User: A tyrosine just after a pair of aspartates marks this site on XpsE, the type II secretion ATPase of Xanthomonas campestris. I have a 93-residue minibinder to edit.

Target: MEQRSAETRIVEALLERRRLKDTDLVRARQLQAESGMGLLALLGRLGLVSERDHAETCAEVLGLPLVDARQLGDTPPEMLPEVQGLSLRFLKQFHLCPVGERDGRLDLWIADPYDDYAIDAVRLATGLPLLLHVGLRSEIDDLIERWYG

Starting binder: MDKAFELVEEFLKEEVKKYVEDDDEKEEIFKKIKEYVEEQKKRLKKKIKDGKKVTPKDILRFLYAGEALFGEGDDNEEAIEELAKKVIKELEQ

Co-folded model of the target and the binder:
Amino acid sequence: MEQRSAETRIVEALLERRRLKDTDLVRARQLQAESGMGLLALLGRLGLVSERDHAETCAEVLGLPLVDARQLGDTPPEMLPEVQGLSLRFLKQFHLCPVGERDGRLDLWIADPYDDYAIDAVRLATGLPLLLHVGLRSEIDDLIERWYG
Amino acid sequence: MDKAFELVEEFLKEEVKKYVEDDDEKEEIFKKIKEYVEEQKKRLKKKIKDGKKVTPKDILRFLYAGEALFGEGDDNEEAIEELAKKVIKELEQ
């Protein structure tokens, strides 16, 4: 039995909740064939799914906490990402940010928690198991610039 | 099959050499590169063993993430796409 991808489940949830229109999905799939971009990333980039709907739906489907900027402390983690092998460009490209460390696990604030290869790259680079917290792409990008830019 | 992933490892090592001069620092990063490449190889082989397809998109994500993680993220698009084709060919054998 073939198992549905996390991305597919999230798209289906967006449709069920009327956060994404069927016609917009058809249009996005046509554009996806030319870009090579992931479907959810494209939907957000085209403004067809709001970043809040994206984040809420990812969090619900994946069973992950949704965390906004006000819930984070004012100071960055003690260990700088670049020391752990995480370049500023990598953080910005994948919209993910280390925001703390707890019980030997890295708290990772991430916009696209279904991006398994990026998450695995963080795990391998840091040598730490990860605790994923879903966030708004714009807030994550702003924090990356404030803390590490 | 392993030959293609060795080329990926060497590609990433060359990217690091462009901006890291200290031998001890290079060795630390090279170790992380090897761990990254081997873990991704295992995951891709598992997908094939489980009857799932490894797509060109999967390979490109692996290579671009590696470039972003370890390189300077400059204009390597042609080299990455060429390497992806070699990796895909090796996986299909």

Expert: The structures and binding effects here are all computed estimates that only experiments could confirm. The starting binder is the running best, though it has no reliable pose, so its contacts are unknown.

User: If the Q40→E/R43→Q mutant were made, in binder helix 2, would it lose grip on the target?

Expert: Yes, its predicted grip loosens. The pair makes the helix more negative, but with no dependable pose, the cause is unclear.

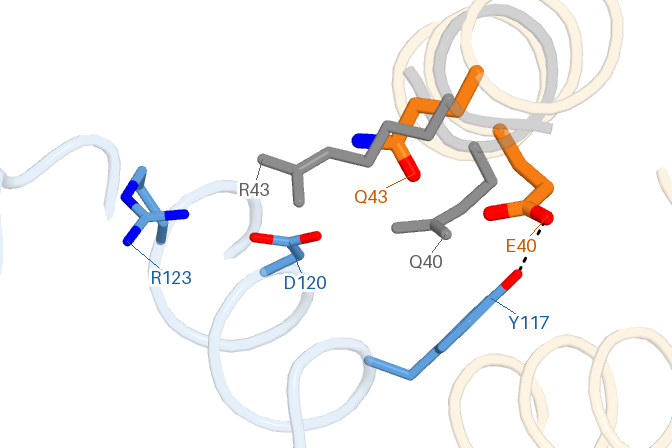
Q40→E/R43→Q near target Y117, D120 and R123, with old side chains gray, new ones orange and target residues blue. Here and below, any dashes link polar atoms that lie close in one sampled model; only those that persist from model to model count as bonds in the text.

User: Tell me if K32→L/R43→L, also in helix 2, compromises binding.

Expert: Yes, predicted binding is compromised, and the pose stays uncertain. Both mutants so far remove R43, so its positive charge may be useful.

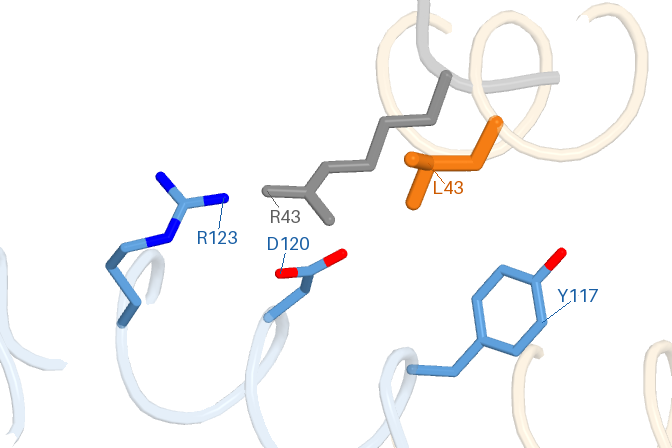
R43→L near target Y117, D120 and R123.

User: Does K57→W/E72→D, in helix 3 and the following loop, compromise binding relative to the running best?

Expert: No, it roughly matches it in the predictions and isn't kept. A pose does emerge: W57 lies against target M37 and G38 and forms a backbone-to-backbone hydrogen bond with G36. D72 finds no lasting partner.

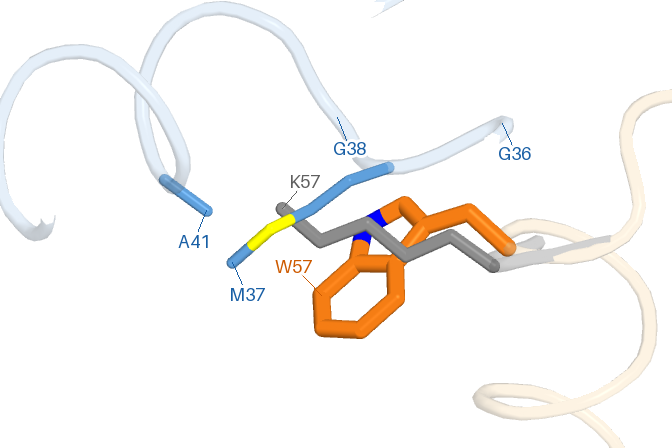
K57→W near target G36, M37, G38 and A41, with the old binder overlaid on the new pose.

User: Rate L44→W/A68→Q, in helices 2 and 3, as positive, negative or null for affinity.

Expert: Negative, by prediction. Both side chains grow and might cause crowding, but there is no trustworthy pose to check.

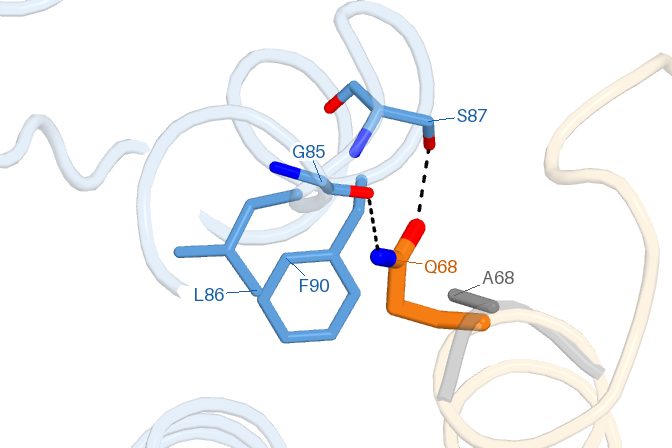
A68→Q near target G85, L86, S87 and F90, with the old binder overlaid on the new pose.

User: Can I order D58→L/L69→T, both in helix 3, without worrying about losing binding?

Expert: No, binding is expected to drop. One edit removes a charge and the other shrinks a hydrophobic side chain. Without a settled pose, either could be responsible.

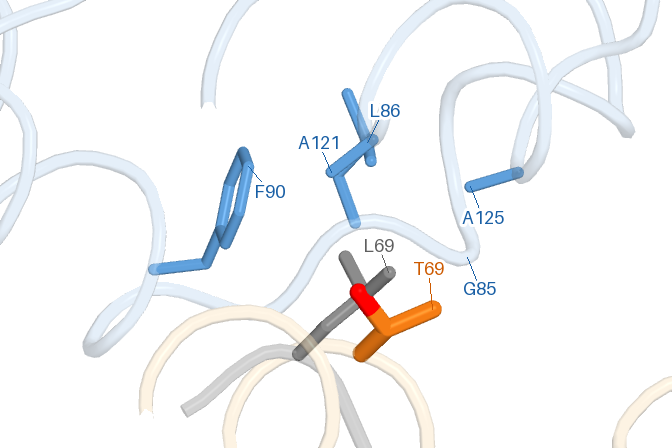
L69→T near target F90, A121 and A125.

User: Would K47→F in helix 2 with A65→G in helix 3 loosen the grip?

Expert: Yes, the modelled grip loosens. Glycine tends to destabilize helices, which may contribute, though no clear interface appears.

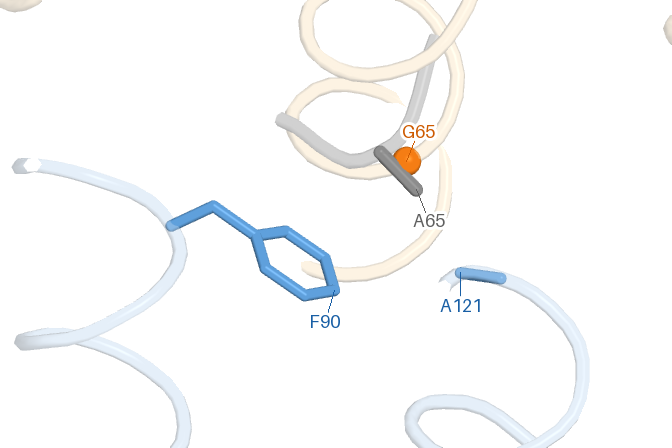
A65→G near target F90 and A121, with the old binder overlaid on the new pose.

User: Tell me if R61→E/L69→V, in helix 3, compromises binding.

Expert: Yes, in the predictions it does. It reverses a charge and introduces valine, a poorer helix former than leucine. The placement is too uncertain to separate those effects.

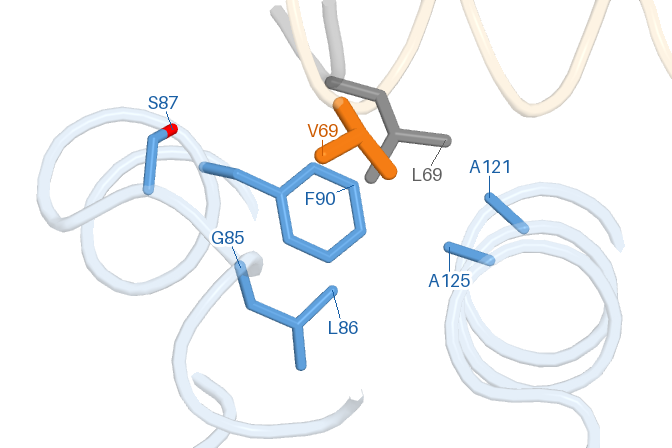
L69→V near target L86, F90, A121 and A125.

User: Does K32→M/L69→E, across helices 2 and 3, fall short of the running best?

Expert: Yes, its computed binding is weaker, again without a credible pose. Glutamate would be costly if position 69 needs to be buried.

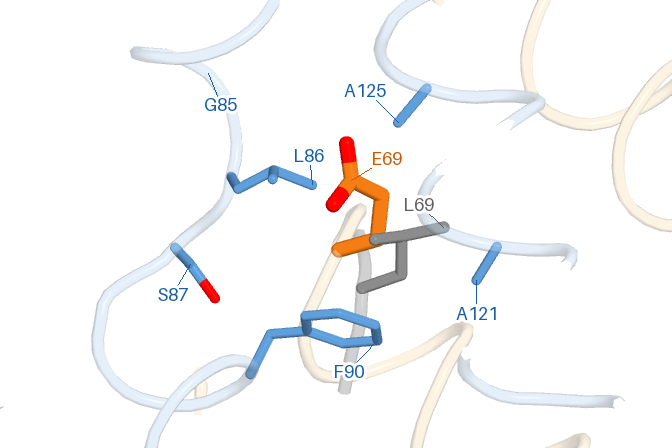
L69→E near target L86, F90, A121 and A125.

User: How do you rate Q40→R in helix 2 with R61→Y in helix 3?

Expert: Negative for predicted affinity. Mutants with either charge at binder position 40 have now fared worse, but each carries another edit, and neither docks convincingly.

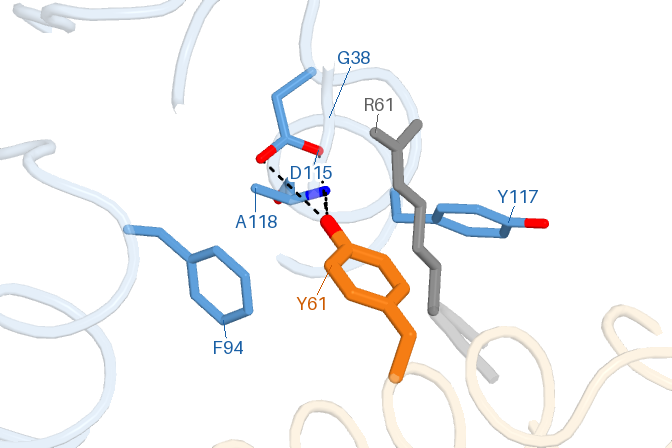
R61→Y near target F94, D115 and Y117.

User: Can I order L69→D/E72→L, in helix 3 and the loop after it, without losing binding?

Expert: No, modelled binding drops. The pair effectively moves an acid from the loop into the helix, where aspartate is poorly suited. No reliable contacts test that explanation.

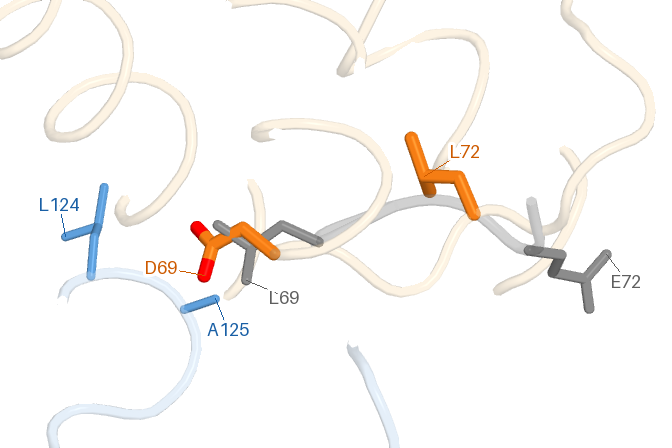
L69→D/E72→L near target L124 and A125, with the old binder overlaid on the new pose.

User: If K32→L/E39→D were made in helix 2, would the binder lose grip?

Expert: Yes, its predicted grip loosens and its placement stays unresolved. Every mutant lacking K32 has fared worse so far, a suggestive pattern from paired edits.

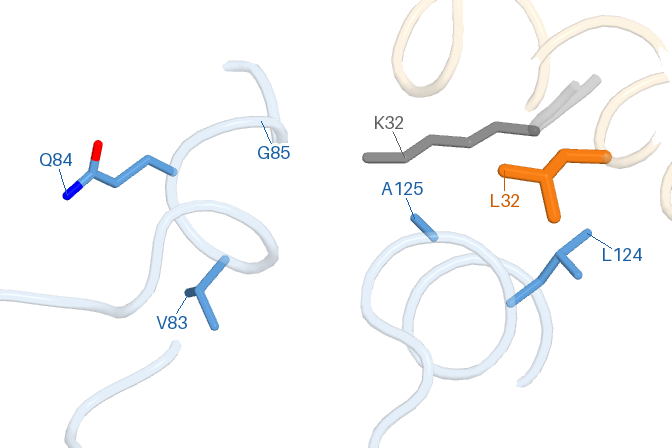
K32→L near target Q84, G85, L124 and A125.

User: Tell me if E35→I in helix 2 with E72→N in the loop compromises binding.

Expert: No, computed binding is about unchanged. Removing these two acids yields no firm pose, and the starting binder remains the running best.

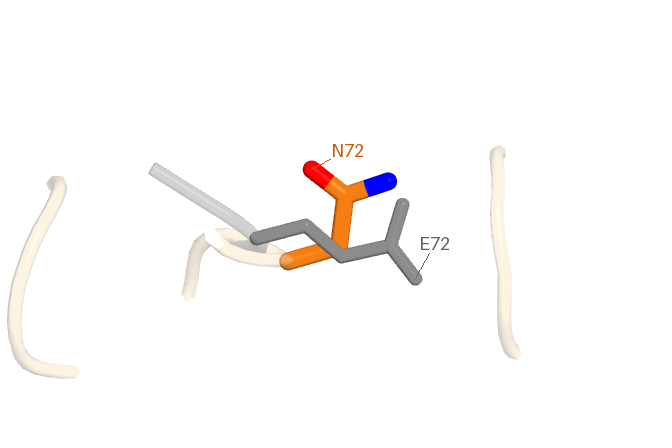
E72→N with the old binder overlaid on the new pose and no target residue close enough to draw.

User: Does K57→W/L69→S, in helix 3, compromise binding relative to the running best?

Expert: Yes, it is predicted to. The pose seen earlier with W57 isn't reliably recovered, perhaps because serine removes hydrophobic bulk needed at 69.

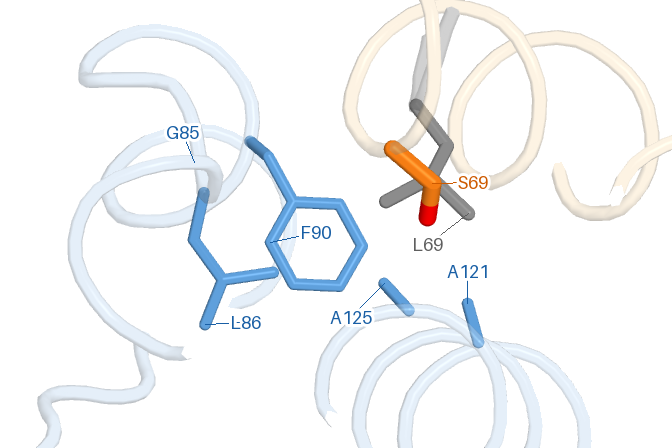
L69→S near target F90, A121 and A125.

User: Rate K52→E/K57→W, in helix 3 and the loop before it, for affinity.

Expert: Positive, by prediction, and it becomes the running best. W57 rests on target G36, M37 and G38, while E52 only grazes target Q3. Glycines leave backbone exposed, which plausibly suits a broad, flat ring. Still, W57 gives no gain with its other partner edits, so it can't take sole credit.

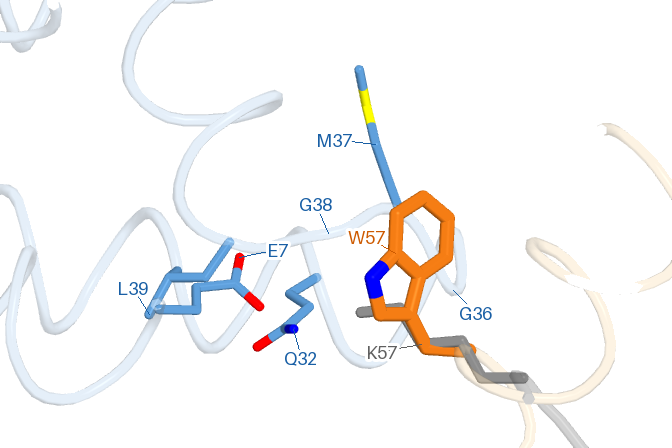
K57→W near target G36, M37 and G38.

User: In that design, K32 brushes target L124, while R61 forms a salt bridge with target D115 and leans on Y117. Can I order K32→V/R61→Y without losing binding?

Expert: No, binding is expected to drop, and the pose becomes unreliable. Tyrosine can't reproduce the salt bridge and may fit poorly beside D115, but losing K32 could also explain it. Neither edit is kept.

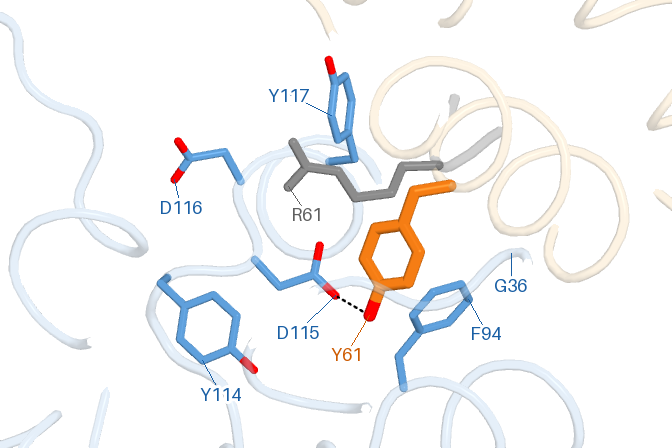
R61→Y near target F94, D115 and Y117.

User: In helix 3, F62 contacts target Y117, and L69 sits against target F90 and A121. Would F62→L/L69→F lose grip?

Expert: No, its predicted grip tightens greatly, making it the running best. L62 still contacts Y117. F69 keeps A121, leaves F90 and reaches target L124 and A125. In helix 2, binder K32 now touches A125 and hydrogen-bonds to its backbone, and binder Y36 meets target D120.

A large hydrophobic ring probably fills the space beside those small alanines, consistent with the poorer results for smaller or polar residues at 69. The leucine at 62 may also help the helices settle, and no mutant separates the two edits.

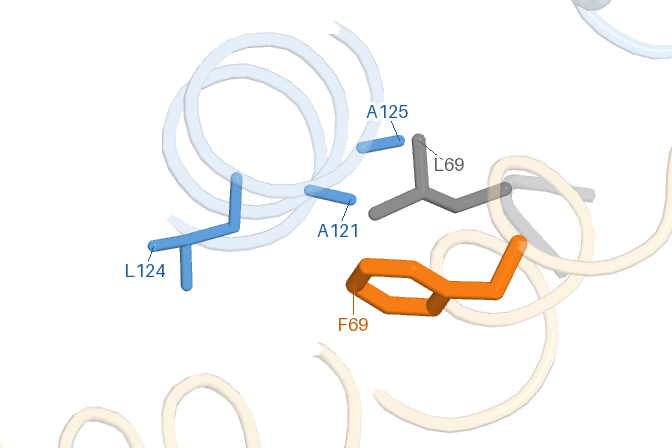
L69→F near target A121, L124 and A125, with the old binder overlaid on the new pose.

User: E39 in helix 2 skims target D120. R61 now lies against target F94 and Y117 and keeps its salt bridge to D115. Tell me if E39→I/R61→Q compromises binding.

Expert: It doesn't; it strengthens predicted binding, and both edits are carried forward. Q61 hydrogen-bonds to D115 and stays against Y117, giving up F94. I39 only lightly touches target D120, R123 and L124. Binder W57 gains contact with Y117 and loses target A41.

Isoleucine may relieve repulsion from D120, which the earlier aspartate at 39 would not. Glutamine offers D115 a compact, neutral hydrogen-bond donor, unlike glutamate or bulky tyrosine. Either edit could supply the gain.

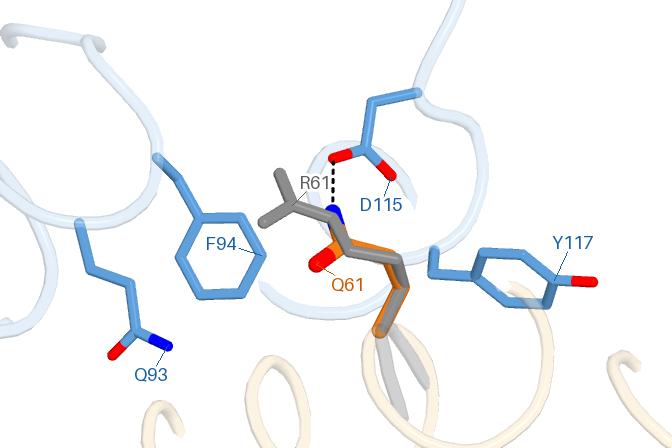
R61→Q near target Q93, F94, D115 and Y117.

User: In helix 3, Y64 rests on target Q93 and F94, and A65 on target F94 and Y117. Does Y64→F/A65→V compromise binding relative to the running best?

Expert: Yes, the predicted loss is large, and the mutant is set aside. F64 barely reaches Q93 and F94, while V65 keeps its neighbors and adds target A118. Binder I39, A68 and F69 gain packing on target D120, F94 and F90, respectively. However, binder K32 loses its hydrogen bond to A125, and Y36 loses D120 and A121.

Valine may wedge into a space sized for alanine and shift the binder, although the missing tyrosine hydroxyl could matter too.

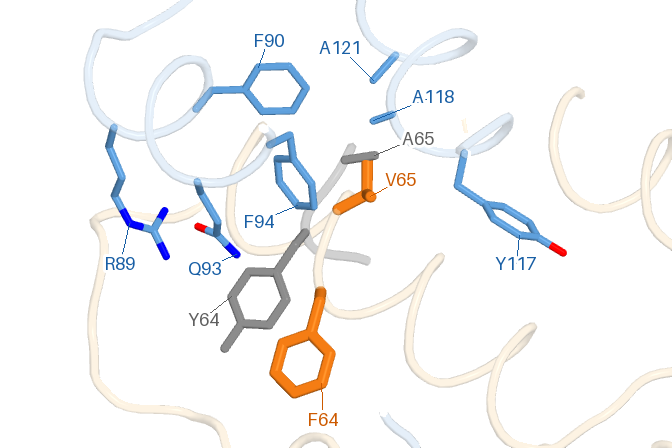
Y64→F/A65→V near target Q93, F94, Y117 and A118.

User: Which design comes out best, and what does this target want?

Expert: The best carries E39→I/K52→E/K57→W/R61→Q/F62→L/L69→F. Its predicted binding is far better than the start's, with a confidently modelled interface.

Final binder: MDKAFELVEEFLKEEVKKYVEDDDEKEEIFKKIKEYVEIQKKRLKKKIKDGEKVTPWDILQLLYAGEAFFGEGDDNEEAIEELAKKVIKELEQ

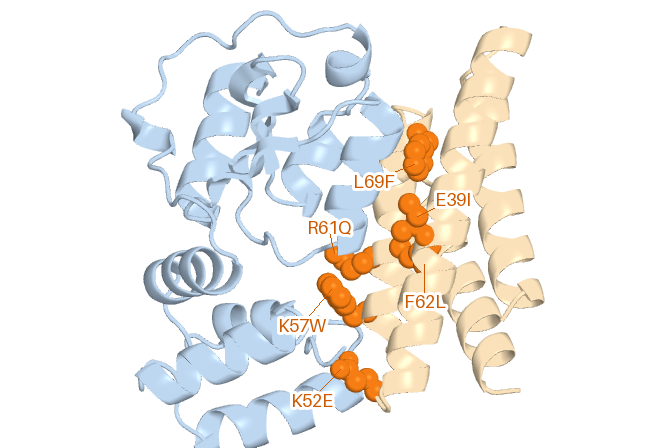
The whole final complex, with the target pale blue, the binder pale orange and side chains that differ from the start as orange spheres.

The predictions favor surrounding target Y117 from helices 2 and 3. Binder Q40, R43, W57, D58, Q61, L62 and A65 all touch it, and D58 adds a hydrogen bond. The neighboring target aspartates favor donors and positive charge: Q61 bonds to D115, Q40 bonds to D120, and R43 forms salt bridges with D116 and D120.

Aromatic binder residues cover the surrounding surface, with W57 on target M37 and G38, Y64 on Q93 and F94, Y36 on D120, A121 and L124, and F69 on L124 and A125. Alanine suits binder positions 65 and 68, close against target F94 and F90. At the edges, binder K32 bonds to the backbone of target A125, and binder E67 and the G73 backbone engage target R89.

Since every edit comes paired, the cautions are inferences. The predictions favor keeping K32, Q40, R43, Y64 and A65, and avoiding acids at 39, glutamate or tyrosine at 61, and smaller or polar side chains at 69.